# Designing a nanobody against the BglII control element

The target was the BglII control element from the Bacillus subtilis group.

Target sequence: MDIRERFGKTVSSIRRKQNLSQEKLAEISKLDRTYIGGVERGERNLSLLNIERLSNALQMEISEVFRLMEGDTHNED

Starting nanobody, numbered sequentially along the chain: QVQLQESGGGLVQPGGSLRLSCAASGTLVSKRLMGWYRQAPGKERELVASINSRGFTIYAESVEGRFTISRDNVKNTLYLQMNSLKPEDTAMYYCRDGRDNSWGQGTQVTVSS

This is the structural model for those sequences.
């Protein structure tokens, strides 16, 4: 799975666990709702700044987001 | 172990102000996601404000512009400054350490004329 797709799935999973809509995540992060949708579908190659905006809006460390991404689909243990 | 102790609640008139404090031990408030939640009778507990390790804050729409979350790293204490209080702000207020999912015992805020 492409890194954009893995990251997008991770963002979507975190957002859903927090009971946030894509619209609400867009509002908090100051990004467009269409952009959030594209991120979650793996259609966007995000800038470092937008990764930080999303991590802040989800109230997670950037490293924690990537740790979840790396462990989510490939960790059997 | 993480222990959180809220204080500063009380009875206040509409338009008044209160400052809530959350004294923490077993954790550093400066290095964690910290938050204030509230629960009114018969309602679900809701997020009021949170602050992450980078200092990014999130507020519930109902309190934005009136409440301010902050912290004092020397005293290892989280604060919630509540201005322009309304009757609908009446609730038990809880401090939370999001990493360990630890909660305090709560402090009551009552806003009535």
């Amino acid at each position: 799975m492409d890194i954009r797709e893995r990251f997008g799935k991770t963002v979507s999973s975190i957002r859903r666990k927090q009971n946030l809509s894509q619209e609400k995540l867009a509002e908090i992060s100051k990004l467009d709702r269409t952009y959030i949708g594209g991120v979650e579908r793996g259609e966007r190659n995000l800038s470092l700044l937008n990764i930080e905006r999303l991590s802040n809006a989800l109230q997670m460390e950037i490293s924690e987001v990537f740790r979840l991404m790396e462990g989510d689909t490939h960790n059997e243990d | 172990q993480v222990q959180l102790q809220e204080s500063g609640g009380g009875l206040v008139q509409p338009g008044g102000s209160l400052r809530l404090s959350c004294a923490a031990s077993g954790t550093l408030v400066s290095k964690r996601l910290m938050g204030w939640y509230r629960q009114a009778p018969g309602k679900e507990r809701e997020l009021v404000a949170s602050i992450n390790s980078r200092g990014f804050t999130i507020y519930a729409e109902s309190v934005e512009g009136r409440f301010t979350i902050s912290r004092d790293n020397v005293k290892n204490t989280l604060y919630l400054q509540m201005n322009s209080l309304k009757p609908e702000d009446t609730a038990m207020y809880y401090c939370r350490d999001g990493r360990d999912n630890s909660w305090g015992q709560g402090t009551q805020v009552t806003v009535s004329s």

All structures and binding effects here were predicted by computation, and none was measured experimentally.

## Trial 1

The first replacements were L33S in CDR1 and R54L and I58Y in CDR2. Leu33 and Ile58 had packed against target Gln59, while Arg54 had formed a salt bridge with target Glu61 and hydrogen bonds to Ser55, Asn56 and the Met60 backbone. Predicted affinity fell, and no reliable pose emerged. Leucine cannot reproduce arginine's polar network, though the other replacements may have contributed.

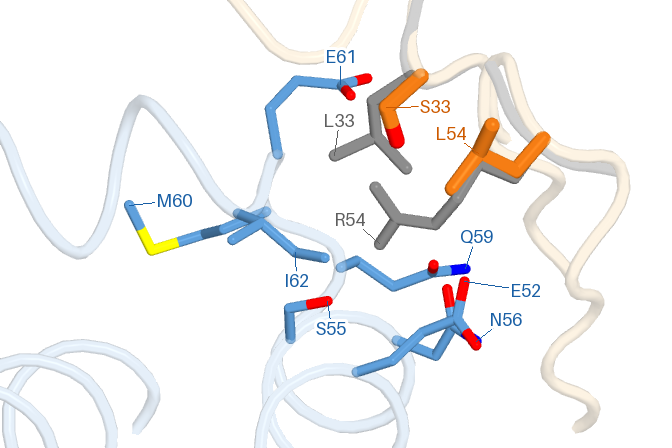
R54L and L33S laid onto the earlier pose near target Asn56, Gln59 and Glu61, with old side chains gray, new ones orange and target residues blue. Here and below, any dashes link polar atoms that lie close in one sampled model; only those that persist from model to model count as bonds in the text.

## Trial 2

S50H and R54Q changed two CDR2 residues: Ser50, hydrogen-bonded to target Gln59, and the salt-bridging Arg54. Predicted affinity dropped, leaving the binder's placement uncertain. Glutamine is shorter than arginine and uncharged, and histidine may have been too bulky at 50.

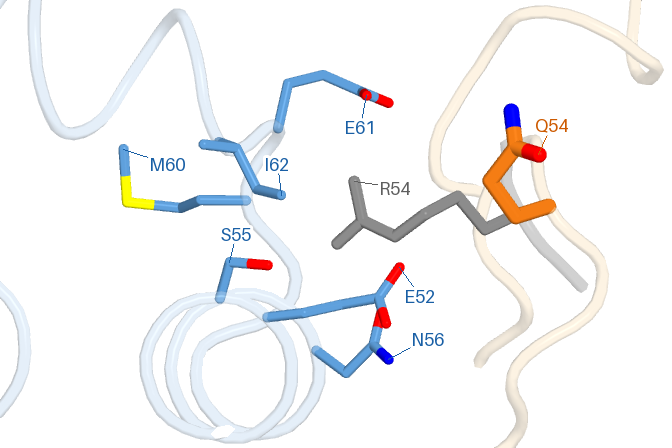
R54Q laid onto the earlier pose beside target Ser55, Asn56 and Glu61.

## Trial 3

S50Y, R54H and T57S revisited those two positions and added Thr57, which had only grazed target Gln59. The result was a fall in predicted affinity, with no convincing complex. Losing arginine was common to the first three trials, but its cost was never isolated.

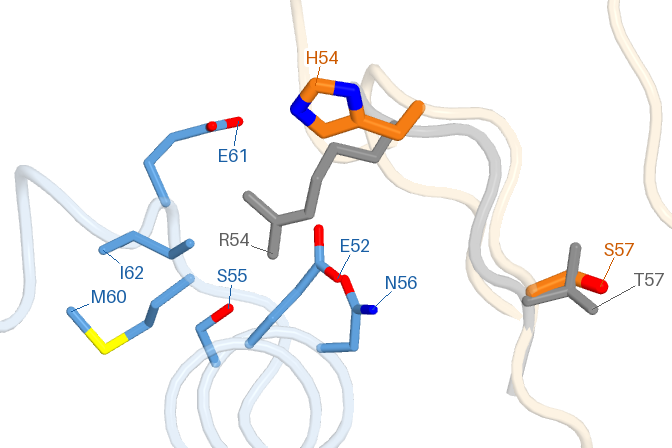
R54H and T57S laid onto the earlier pose near target Asn56, Met60 and Glu61.

## Trial 4

L33M, F56G and I58V altered both residues packed against target Gln59, along with Phe56, which lay against target Ile28 and Asn56 and hydrogen-bonded to Gln59 through its backbone. Predicted affinity fell and the pose became indeterminate. Removing the whole aromatic side chain may have left too little contact surface.

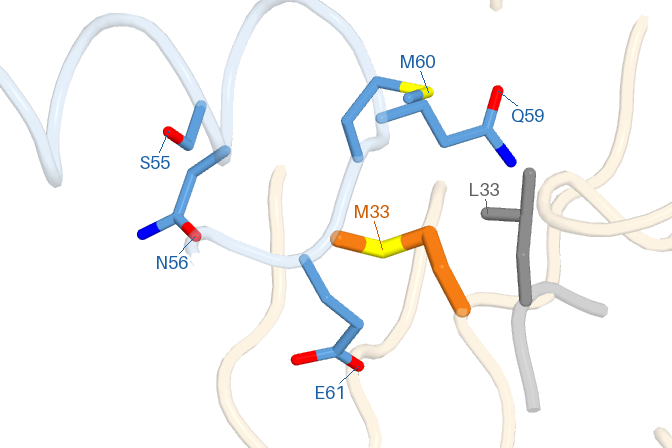
L33M near target Gln59, Met60 and Glu61.

## Trial 5

S50G, F56Q and I58V all lay in CDR2, where each old residue had contacted target Gln59 and Phe56 had also covered Ile28 and Asn56. Predicted affinity rose sharply, and this variant became the incumbent.

The pose shifted. Gln56 hydrogen-bonded to target Glu52 and Asn56, Val58 packed against Ile28 and Asn56, and Gly50 merely brushed Gln59. In the framework, Leu47 gained packing on target Ile28 and Gln59, and Glu64 a salt bridge to target Lys30. Binder Asn52 lost its contacts with Gln59, and Ser53 its bond to target Glu61. Smaller side chains at 50 and 58 plausibly let the framework approach, but the three replacements shared the credit.

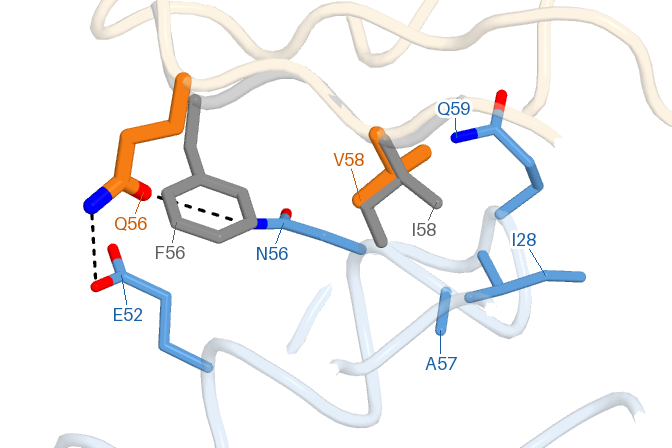
F56Q and I58V near target Ile28, Glu52 and Asn56, with the old binder laid onto the new pose.

## Trial 6

L28T, Q56F and R99K came next. Neither Leu28 in CDR1 nor Arg99 in CDR3 had a stable target contact, whereas Gln56 bonded to target Glu52 and Asn56. There was a steep fall in predicted affinity. Phe56 only skimmed Asn56, and the other two positions still made no lasting contact, so losing the amide's hydrogen bonds was the likeliest cause.

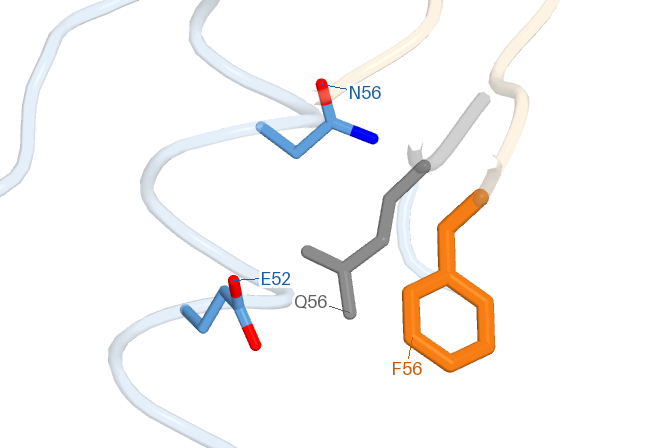
Q56F beside target Glu52 and Asn56.

## Trial 7

This trial combined L33E, G50D and I51V. Leu33 had packed on target Gln59 and Met60, its backbone bonded to target Glu61; Gly50 and Ile51 had lightly touched Gln59. Predicted affinity fell heavily, without a dependable pose. Two new carboxylates probably suited this patch poorly, given the cost of burying charge and the nearby target Glu61.

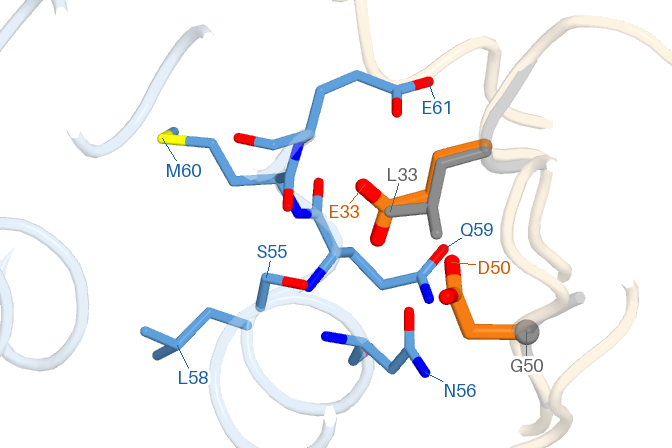
L33E and G50D laid onto the earlier pose near target Gln59, Met60 and Glu61.

## Trial 8

Q56F, V58I and R99K replaced the hydrogen-bonding Gln56, the Val58 resting on target Ile28 and Asn56, and the unengaged Arg99. Predicted affinity plunged, and the binder could not be placed with confidence. The two CDR2 residues of the starting design apparently did not suit a binder carrying Gly50.

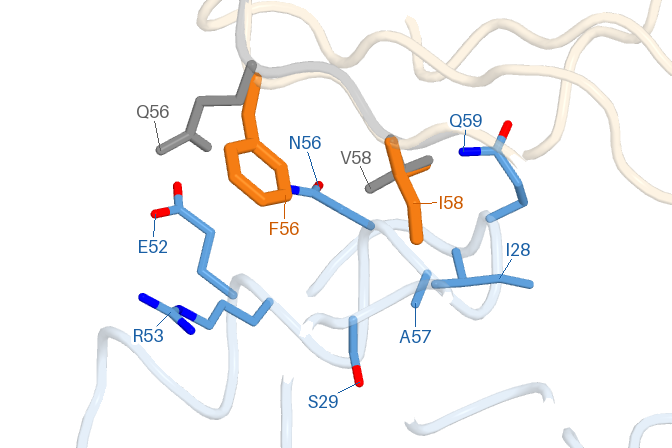
V58I and Q56F laid onto the earlier pose near target Ile28, Glu52 and Asn56.

## Trial 9

N52T, Q56K and R96Q changed three hydrogen-bonding residues. Binder Asn52 had bonded to target Asn56, Gln56 to target Glu52 and Asn56, and Arg96 in CDR3 to the Gln59 backbone. A large fall in predicted affinity followed.

The binder docked differently, with Thr52 and Lys56 against target Gln18 and Gln59, and Gln96 grazing Lys17. Lysine thus did not pair with target Glu52, as its charge might have suggested. Replacing all three polar residues probably undid the earlier alignment.

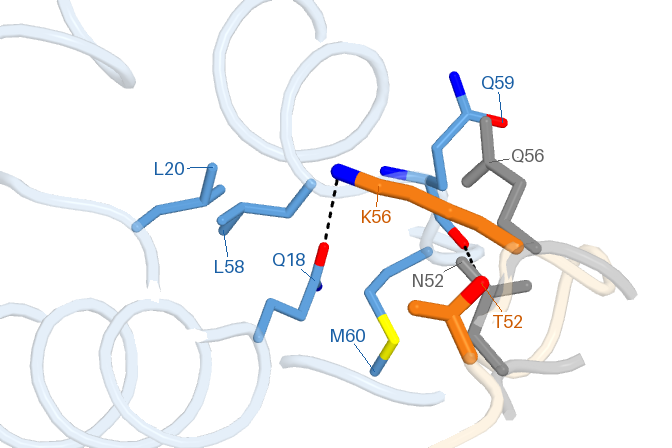
N52T and Q56K near target Gln18 and Gln59, with the old binder laid onto the new pose.

## Trial 10

L33I was made alone, at the leucine lying on target Gln59 and Met60 with a backbone bond to target Glu61. Predicted affinity rose, and Ile33 entered the incumbent. It kept those contacts and also packed against Glu61. Since the two residues are isomers, the gain presumably came from shape, with branching nearer the backbone fitting this surface better.

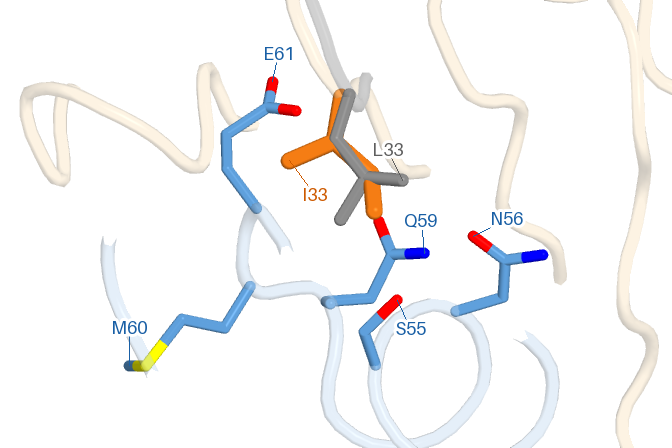
L33I against target Gln59, Met60 and Glu61.

## Trial 11

I33N, I51N and R96H replaced the newly packed Ile33, the Ile51 at the edge of target Gln59, and the Arg96 bonded to that residue's backbone. Predicted affinity fell a long way, and no trustworthy pose remained. Asparagine probably packed poorly at 33 and may have disturbed the nanobody's own fold at 51.

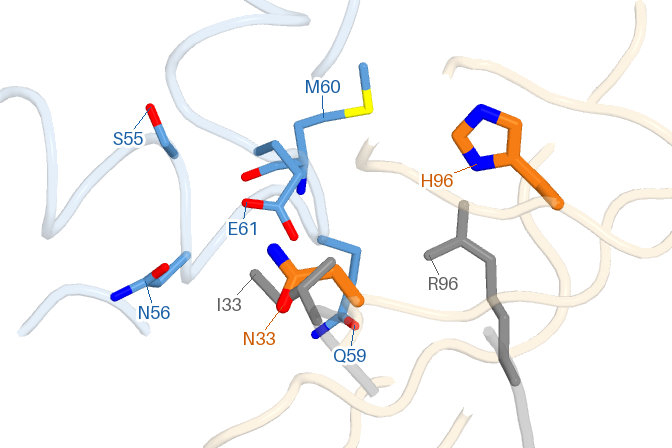
I33N and R96H near target Gln59, Met60 and Glu61.

## Trial 12

G98S and R99N lay in CDR3, where Gly98 had just reached target Gln59 and Arg99 had no persistent partner. With this pair predicted affinity rose, and both were carried forward.

Ser98 remained peripheral, while Asn99 hydrogen-bonded to target Glu61. The Ile33 backbone bond to Glu61 and the Arg96 bond to the Gln59 backbone disappeared. A short amide may have been better placed than a flexible arginine, but the contacts alone did not explain the net gain.

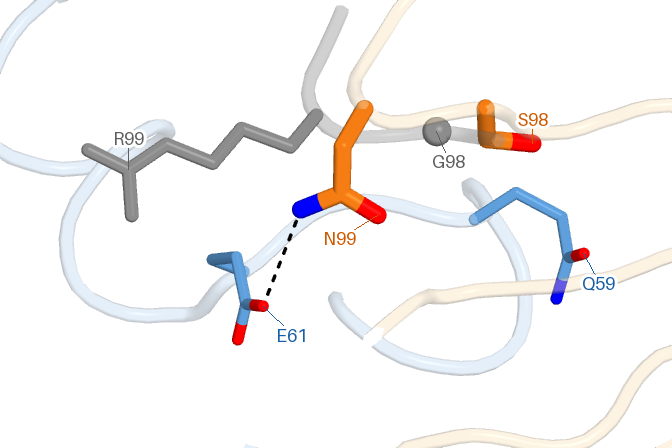
G98S and R99N beside target Gln59 and Glu61.

## Trial 13

V58L and Y59W enlarged two CDR2 residues. Val58 had packed on target Ile28 and Asn56, and Tyr59 had made a glancing contact with Ile28. Predicted affinity dropped steeply.

Leu58 kept the same partners, and Trp59 brushed target Lys30. Framework Glu46 gained a salt bridge to target Lys24, while Glu44 lost its hydrogen bond to target Asn19. The added bulk may have nudged the framework, although these changes hardly accounted for so large a loss.

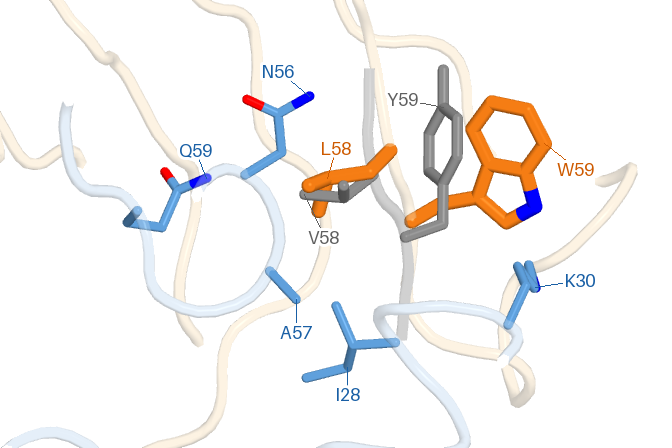
V58L and Y59W near target Ile28, Lys30 and Asn56.

## Trial 14

Y59W, S98Y and N99D changed Tyr59 and Ser98, in light contact with target Ile28 and Gln59 respectively, and Asn99, bonded to target Glu61. The fall in predicted affinity was large, and the pose was unresolved. Aspartate would be expected to repel Glu61, though Trp59, shared with the previous trial, was also suspect.

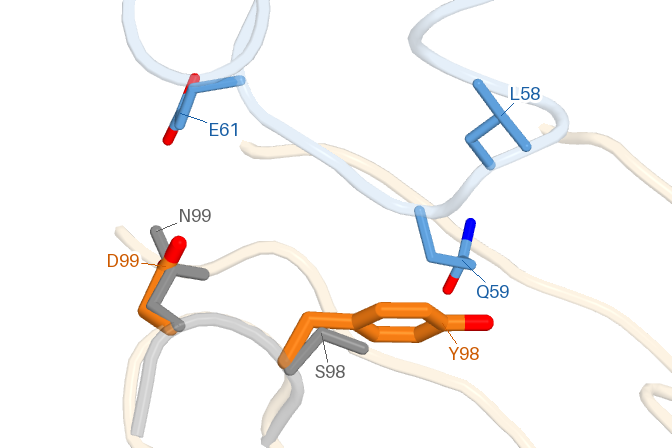
S98Y and N99D laid onto the earlier pose near target Gln59 and Glu61.

## Trial 15

I33L and G50S restored two starting residues, replacing the isoleucine spread across target Gln59, Met60 and Glu61 and the glycine beside Gln59. Predicted affinity fell markedly, with no credible docking. Leucine had been compatible with the shifted pose before, which pointed toward Ser50, despite its hydrogen bond in the original arrangement.

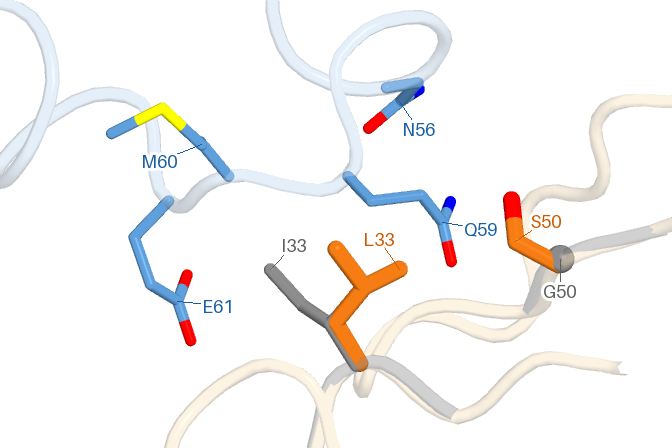
I33L and G50S laid onto the earlier pose near target Gln59, Met60 and Glu61.

## Trial 16

G50T was tested by itself, at the glycine that scarcely contacted target Gln59. It brought a large fall in predicted affinity and left no well-defined pose. Together with the aspartate and serine variants, this suggested that the shifted interface had little room for a side chain here, or needed glycine's backbone freedom.

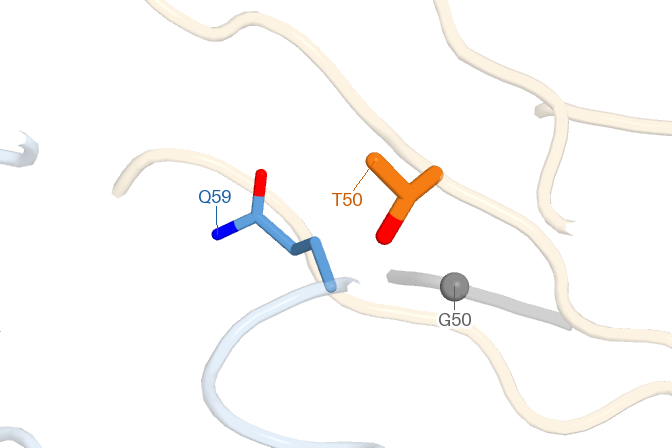
G50T laid onto the earlier pose beside target Gln59.

## Trial 17

Q56H and V58I replaced the glutamine bonded to target Glu52 and Asn56 and the valine packed on Ile28 and Asn56. Predicted affinity fell. His56 retained the bond to Asn56 but lost Glu52, while Ile58 extended its packing to target Ala57 and Gln59. The extra packing may not have repaid the lost hydrogen bond, or may itself have meant crowding.

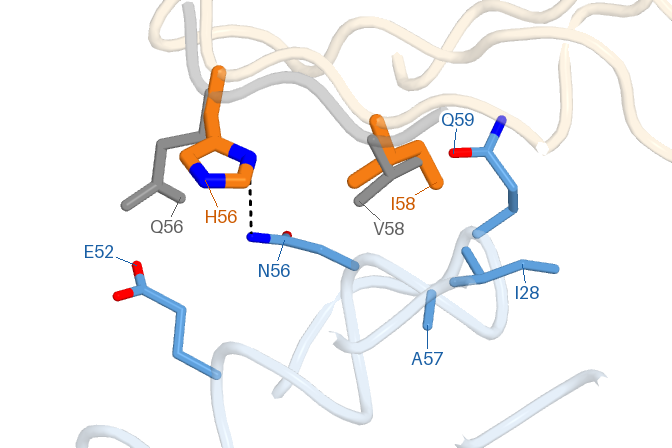
V58I and Q56H near target Ile28, Glu52, Asn56 and Gln59.

## What the target wants from a binder

The best design came from trial 12 and carried L33I, S50G, F56Q, I58V, G98S and R99N. Its predicted affinity was far above that of the starting nanobody, and its interface was modelled with confidence.

Final sequence: QVQLQESGGGLVQPGGSLRLSCAASGTLVSKRIMGWYRQAPGKERELVAGINSRGQTVYAESVEGRFTISRDNVKNTLYLQMNSLKPEDTAMYYCRDSNDNSWGQGTQVTVSS

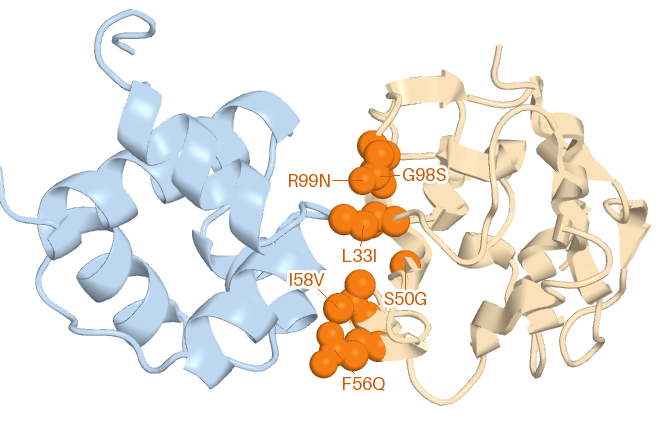
The final complex, with the target pale blue, the binder pale orange and side chains that differ from the start as orange spheres.

The predictions favored compact hydrophobic packing bordered by polar contacts. Binder Ile33 covered target Gln59, Met60 and Glu61, while Val58 and framework Leu47 covered Ile28, with glycine at 50 apparently leaving room for the approach. Neutral amides suited the polar sites: binder Gln56 bonded to target Glu52 and Asn56, binder Asn52 to target Asn56, and binder Asn99 to target Glu61.

Binder Arg54 ended up salt-bridged to target Glu52, and framework Glu64 and Glu44 engaged target Lys30 and Asn19. Binder Glu61 sat close to the like-charged target Glu27, a possible liability that went untested.

The predictions argued against adding a side chain at 50, aromatics at 56, extra bulk at 58 and 59, polar residues at 33, and acids near target Glu61. Only the preferences for isoleucine over leucine at 33 and glycine over threonine at 50 came from single replacements; the rest were inferred from combinations.